# Antibody Fv variants against a Paraburkholderia OB-fold protein

The target is an OB-fold nucleic acid binding domain-containing protein from Paraburkholderia.

Target sequence: MIVLSSDEVVLRLEHIAREEGRHTFISGRLRVDAEYVGDMGQVYFRVNGVGALRNAVIRAIDEARLNQTMMV

Starting Fv, with heavy (HC) and light (LC) chains each numbered sequentially: VH: EVQLLESGGGLVQPGGSLRLSCAASGFTFSNYAMNWVRQAPGKGLEWVSSIDDLLGNTYYADSLKGRFTISRDNSKNTLYLQMNSLRAEDTAVYYCARGDHFELEIWGQGTLVTVSS VL: QSVLTQPPSASGTPGQRVTISCTGTSSNIGRYGDVSWYQQLPGTAPKLLIYGNNKRASGVPNRFSGSKSGTSASLAISGLRSEDFADYYCGTFDFSRIATVFGGGTRLEIK

Backbone model:
């Protein structure tokens, strides 16, 4: 299985949310929620319950992956 | 119709191994995190393990002490649990469940694992 | 034993309202740990009733409701019926353990 980049994770998360209405991704202690809002045709993200723009979501995922790798 | 069907349970001696399978149908398997939850006879629910859909991150209950391995094959729509070094306290019905750590949306009917001499 | 604490039993009479509590900690319910509730009828697999603290799963009657406050959650069942005899479990994510956690279950009896 090819390991996705954090940007690819966000693209996939957005895609699933558009198809299923919503999707939640968890990495260690990080929670990311994606929700499709049909009126605006947009996917809204939350990072640990707080609304976040796409680049902030990517950075949060990057940080979570580094923390899991650095935890000994 | 969304379905999960567990198999591979049975009677095994302490120290033995089993591999459980969960066949999924009626949904896009690769879009969902998957879980194993067990229930000892007359007892409550105990989460065993999870594997996410996006990165394949795996999570395990501390009680397993590295004896179990969760895996998935998205090309076969199948979730697995490899159980090694089995103990009497692992005797339980093992459920496959679709969902994340916050909500398990769809459950199978379970497969019984009995660990006894 | 269970990370989340539930009363082991509850009871009510047909038509009445009952609540089932679920007490957690600042590492789960008191953080970003959304609460789900599961119903397990005798001899069957669990079934999702409530997710996201207060949202009903598909097909669940509106007499089932959930709430969350602080480090605790509650399942309320109004208009009790004999078919509500079951075990009820709360569940969430514990951010310190990095684990899904359940309550010990509550057996609801209808008198």
């Amino acid at each position: 299985m090819i390991v996705l980049s954090s940007d690819e994770v966000v693209l996939r998360l957005e895609h699933i949310a558009r198809e299923e209405g919503r999707h939640t991704f968890i990495s260690g202690r990080l929670r990311v929620d994606a929700e499709y809002v049909g009126d605006m045709g947009q996917v809204y993200f939350r990072v640990n319950g707080v609304g976040a723009l796409r680049n902030a979501v990517i950075r949060a995922i990057d940080e979570a992956r580094l923390n899991q790798t650095m935890m000994v | 119709e969304v379905q999960l069907l567990e198999s591979g349970g049975g009677l095994v001696q302490p120290g033995g191994s089993l591999r459980l399978s969960c066949a999924a149908s009626g949904f896009t398997f690769s879009n969902y995190a998957m879980n194993w939850v067990r229930q000892a006879p007359g007892k409550g629910l105990e989460w065993v393990s999870s594997i996410d859909d996006l990165l394949g991150n795996t999570y395990y209950a501390d009680s397993l002490k590295g004896r179990f391995t969760i895996s998935r094959d998205n090309s076969k729509n199948t979730l697995y649990l490899q159980m090694n070094s089995l103990r009497a306290e692992d005797t339980a019905v093992y459920y496959c469940a679709r969902g994340d750590h916050f909500e398990l949306e769809i459950w199978g009917q379970g497969t019984l694992v009995t660990v006894s001499s | 034993q269970s990370v989340l604490t539930q009363p082991p039993s509850a009871s009510g009479t047909p038509g009445q309202r009952v609540t089932i509590s679920c007490t957690g900690t600042s590492s789960n319910i008191g953080r970003y740990g959304d609460v789900s509730w599961y119903q397990q009828l005798p001899g069957t697999a669990p079934k999702l009733l409530i997710y996201g603290n207060n949202k009903r799963a598909s097909g669940v009657p509106n007499r089932f409701s959930g709430s969350k406050s602080g480090t605790s959650a509650s399942l309320a069942i109004s208009g009790l019926r004999s078919e509500d005899f079951a075990d009820y479990y709360c569940g969430t994510f514990d951010f310190s353990r990095i684990a899904t956690v359940f309550g010990g279950g509550t057996r609801l009896e209808i008198k």

All structures and outcomes are computational predictions rather than experimental measurements.

## Round 1: HC Y59W/F102Y

HC Y59, in CDR-H2, hydrogen-bonds to the backbone of target I26 and G28, while HC F102, in CDR-H3, lies against target I26 and R31. With both swaps, the Fv is expected to be a much weaker binder than the starting design, which remains the baseline. No reliable complex emerges, leaving the cause unresolved.

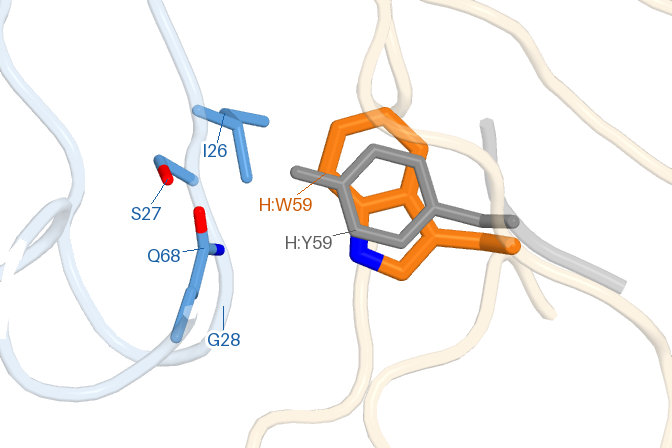
HC Y59W near target I26, S27 and G28, with the old side chain gray, the new one orange and target residues blue. Each close-up shows one of several predicted models, with close polar atoms joined by dashes; the text follows the consensus of the predictions, so the two can differ.

## Round 2: HC N31R/Y59V

HC N31, in CDR-H1, hydrogen-bonds to target R12, touches I16 and bonds to H23 through the backbone. HC Y59 engages the target backbone. This pair is expected to bind more weakly and is dropped. The arginine forms salt bridges with target E19 and E20 and a hydrogen bond to H15, but the valine makes no lasting contact. The new bonds apparently do not repay those lost.

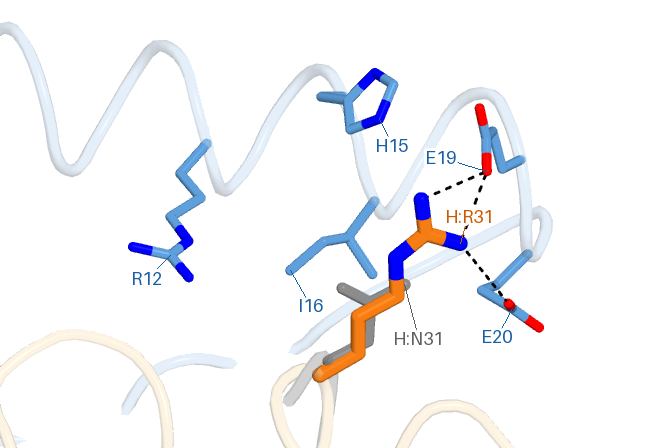
HC N31R with target R12, H15, I16, E19 and E20.

## Round 3: HC N31V/N57Y

HC N31 bonds to target R12 and H23, and HC N57, in CDR-H2, to target S27. A weaker binder is predicted, so the baseline stands. The valine keeps only the contact with target I16, and the tyrosine rests against target S27 and Q68. Trading hydrogen bonds for packing is the likely cost.

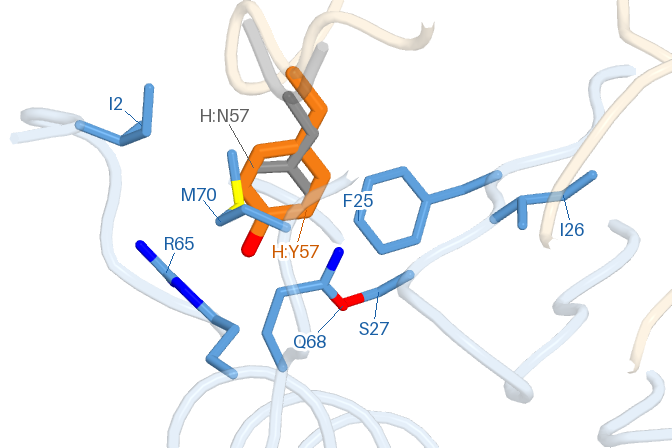
HC N57Y with target F25, S27, R65 and Q68.

## Round 4: HC Y32F and LC D34Y

HC Y32 hydrogen-bonds to target E20, and LC D34, in CDR-L1, forms a salt bridge with target R31. The variant is expected to be a weaker binder and is set aside. Both new rings pack against the same partners, but without the original polar bonds. Although HC N31 picks up a bond to target E20, these charged residues probably prefer their earlier pairings.

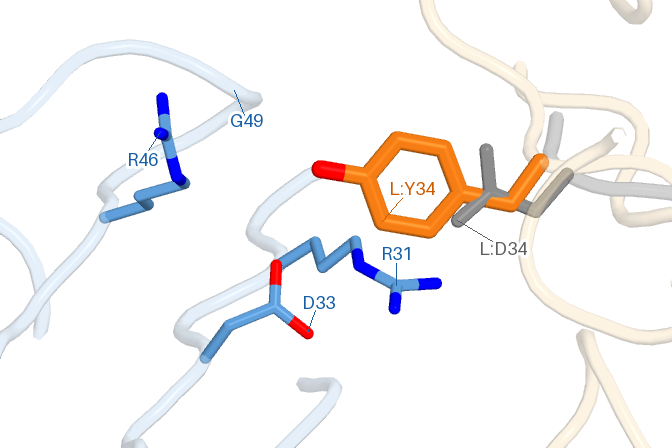
LC D34Y with target R31, D33 and R46.

## Round 5: HC D53H/H101I

HC D53, in CDR-H2, hydrogen-bonds to target H23, and HC H101, in CDR-H3, contacts target I26. Predicted binding weakens, and the baseline is retained. Both replacements keep those contacts, with the new histidine also packing against target H23. Elsewhere, HC N31 and HC Y59 each lose a backbone-mediated bond, and LC K55 approaches the like-charged target R22, any of which may contribute.

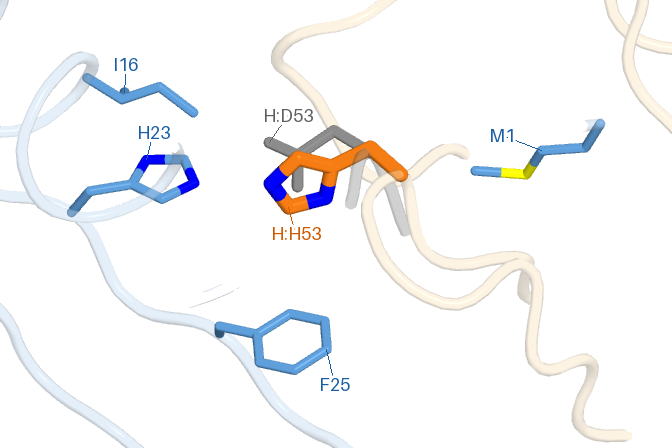
HC D53H with target I16, H23 and F25.

## Round 6: HC S30K/D53Y/L54A/N57L

HC S30 grazes target R12, HC D53 and N57 bond to target H23 and S27, and HC L54 nestles among target V9, R12, L13 and F25. The result is expected to be a far weaker binder and is discarded. Its placement is uncertain, but shortening the leucine plausibly uncovers a largely hydrophobic patch.

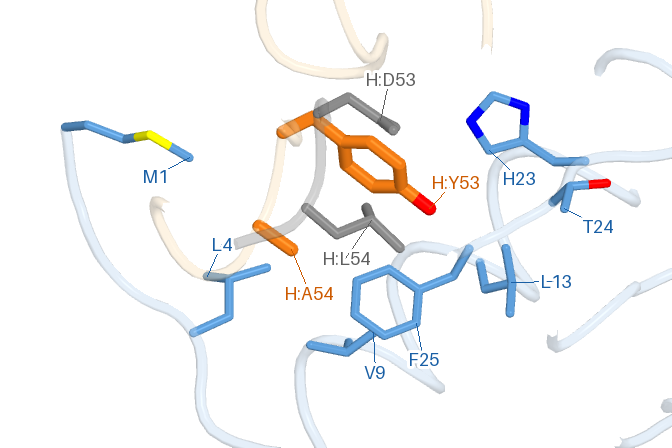
HC L54A and D53Y with target V9, L13, H23 and F25.

## Round 7: HC N31D/L55F/H101R and LC S96T

HC N31 contacts target R12, I16 and H23, and HC L55 sits against target V9, F25 and R65. HC H101 touches target I26, while LC S96 brushes target R29. Much weaker binding is expected, leaving the baseline in place. With no dependable model of the complex, no single swap can be blamed.

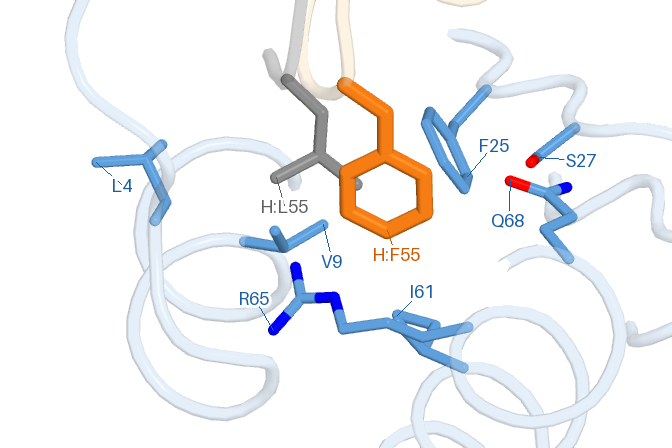
HC L55F with target V9, F25, I61 and R65.

## Round 8: HC D53S/L55Y and LC F95M/S96G

HC D53 bonds to target H23, and HC L55 meets target V9, F25 and R65. In CDR-L3, LC F95 packs against target R29 and bonds to it through the backbone, while LC S96 skims it. This combination is expected to be a much weaker binder and is not kept. The binding mode is unresolved, though rounds 7 and 8 both put a ring at HC 55, where space may be limited.

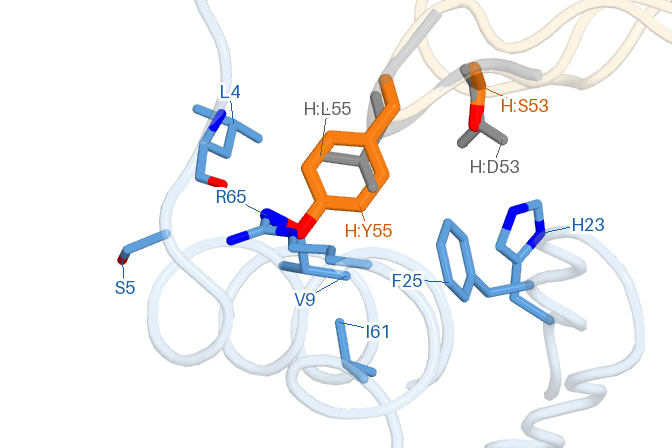
HC L55Y and D53S with target V9, H23, F25 and R65.

## Round 9: HC D100Y/F102P and LC F93D/I98G

HC D100 touches target T24, and HC F102 and LC F93 flank target I26. LC I98 covers target G28 and R29. Predicted binding falls sharply, so the baseline holds. No trustworthy structure results, but removing three large nonpolar side chains probably strips away much of the packing.

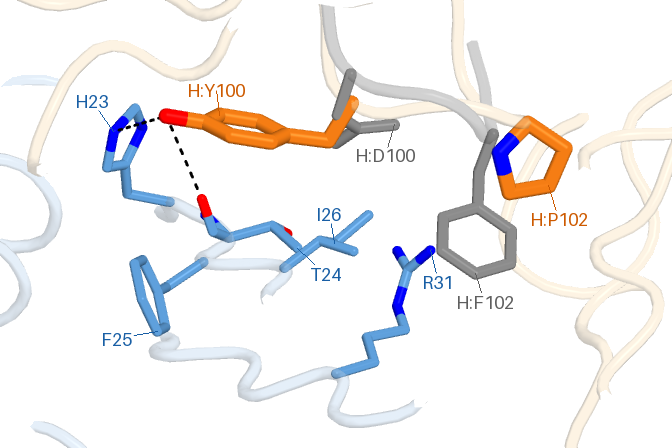
HC D100Y and F102P with target T24, I26 and R31.

## Round 10: HC Y32M/D52N

HC Y32 bonds to target E20, while HC D52 only lightly touches target F25 and I26. The pair is expected to make a far weaker binder and is rejected. The complex cannot be modelled with confidence. Losing the tyrosine hydroxyl may matter, as in round 4.

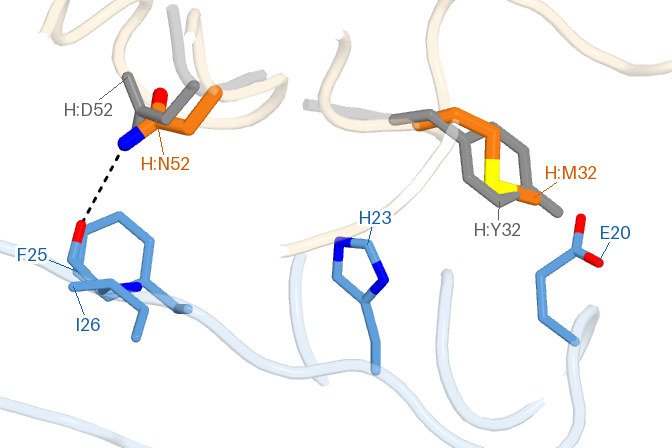
HC Y32M and D52N with target E20, H23, F25 and I26.

## Round 11: HC D53H/D100N

HC D53 bonds to target H23, and HC D100 rests on target T24. This variant is expected to be a much stronger binder and becomes the baseline. The histidine keeps the bond and packs against target H23 and F25, while the asparagine reaches target T24 and I26. HC D52 also settles against target F25, although HC Y59 loses its bond to target I26.

Both swaps remove a negative charge, which may suit this uncharged stretch of strand. Since HC D53H also appears in round 5, its accompanying swap evidently matters.

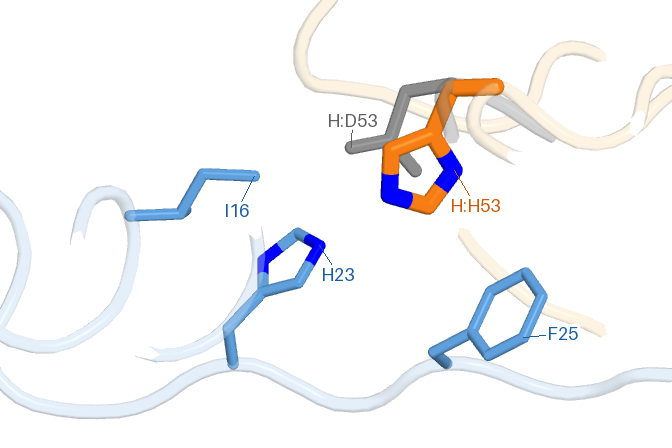
HC D53H with target I16, H23 and F25.

## Round 12: HC S30T/Y32H and LC F95L/I98N

In the new baseline, HC S30 and LC F95 make backbone-mediated bonds to target R12 and R29, respectively. HC Y32 bonds to target E20 and packs against E20 and H23, and LC I98 covers target G28 and R29. A weaker binder is expected, and the swaps are dropped. Both HC replacements keep their bonds, but the histidine loses the packing. The leucine touches target R29 without bonding, and the asparagine hardly reaches target G28. Thinner coverage probably explains the decline.

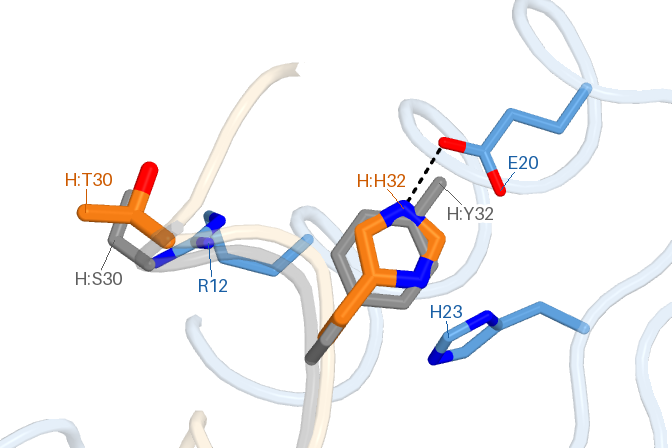
HC Y32H and S30T with target R12, E20 and H23.

## Round 13: HC D52V/N57H/Y59N/N100Y

HC D52 contacts target F25, HC N57 target S27 and Q68, HC Y59 target G28, and HC N100 target T24 and I26. The variant is expected to be a far weaker binder than the baseline, which is kept. It finds no convincing placement, perhaps because four contacts along one target segment change together.

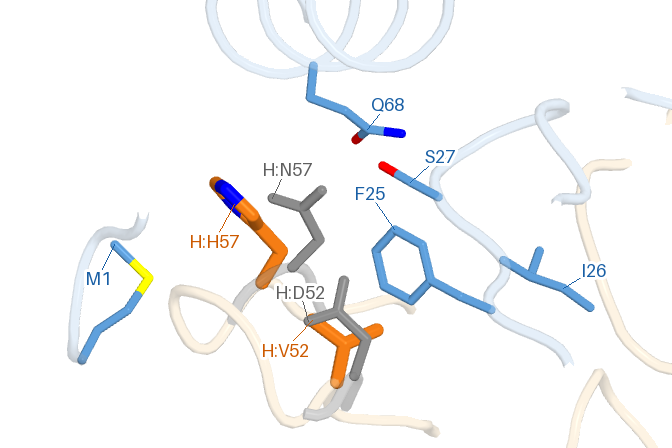
HC N57H and D52V, overlaid on the earlier design's pose, with target F25, I26, S27 and Q68.

## Round 14: LC G33N/F95Y

LC G33, in CDR-L1, has no persistent target contact, and LC F95 bonds to target R29 through the backbone. The Fv is expected to be a comparable binder, so the baseline is unchanged. The tyrosine keeps that bond and adds packing, the asparagine grazes target R31, and LC Y32 gains contact with target R31 and G49. These additions apparently bring little net benefit.

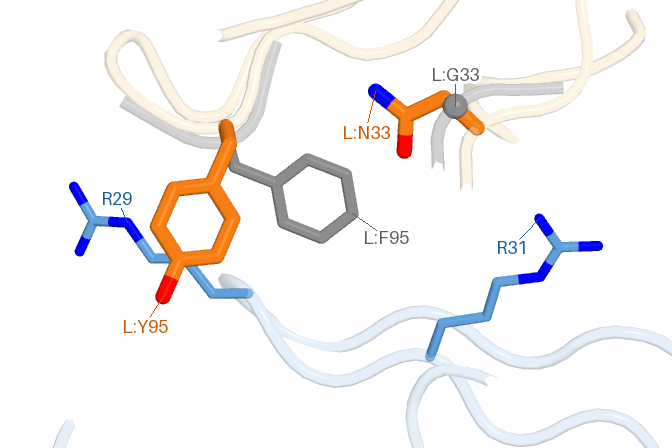
LC F95Y and G33N with target R29 and R31.

## Round 15: HC A33P and LC G33N/A57P/F95Y

HC A33 in CDR-H1, LC G33 and LC A57 in CDR-L2 all lack stable target contacts, while LC F95 bonds to target R29. Together, the swaps are expected to give a stronger binder, and all are carried forward. The contact gains match round 14, pointing to one or both prolines. Neither holds a target contact, so contacts do not explain the gain, though proline may stiffen the loops in a useful shape.

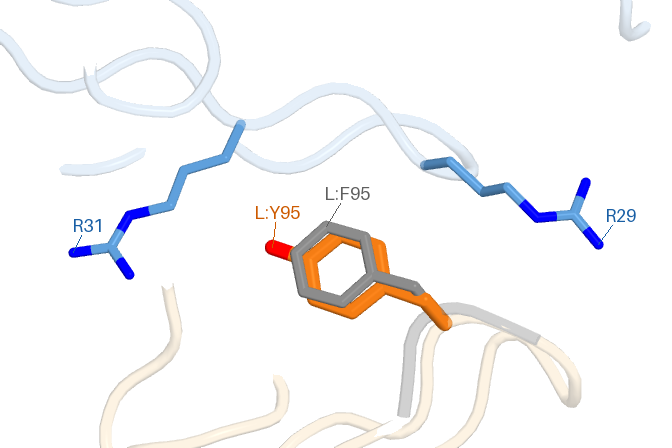
LC F95Y with target R29 and R31.

## Final design

The best design carries HC A33P/D53H/D100N and LC G33N/A57P/F95Y. It has a confidently modelled interface and is expected to be a much stronger binder than the start.

Final sequence: VH: EVQLLESGGGLVQPGGSLRLSCAASGFTFSNYPMNWVRQAPGKGLEWVSSIDHLLGNTYYADSLKGRFTISRDNSKNTLYLQMNSLRAEDTAVYYCARGNHFELEIWGQGTLVTVSS VL: QSVLTQPPSASGTPGQRVTISCTGTSSNIGRYNDVSWYQQLPGTAPKLLIYGNNKRPSGVPNRFSGSKSGTSASLAISGLRSEDFADYYCGTFDYSRIATVFGGGTRLEIK

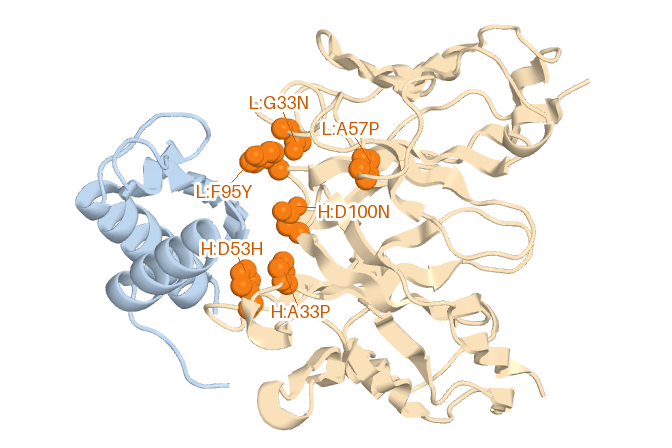
The final complex, with the target pale blue, the binder pale orange and the changed side chains as orange spheres.

## What the target wants from a binder

The predictions favor nonpolar packing along the target's H23–I26 strand and neighboring helix: leucines at HC 54 and 55 around target V9 and F25, and HC H101 and F102 against target I26. They also favor HC H53 at target H23 combined with neutral HC N100, and LC I98 with an aromatic residue at LC 95 over target R29.

Around this core, the favored design keeps polar pairings: HC N31 with target R12, HC Y32 with target E20, HC N57 with target S27 and HC Y59 with the target G28 backbone. Acidic HC E103 and LC D34 meet target R22 and R31. Proline at HC 33, LC 57 or both appears to help indirectly.

The predictions argue against trading these polar bonds for packing alone, shrinking the nonpolar anchors or placing rings at HC 55. Because the swaps are tested in groups, each position's individual role remains an inference.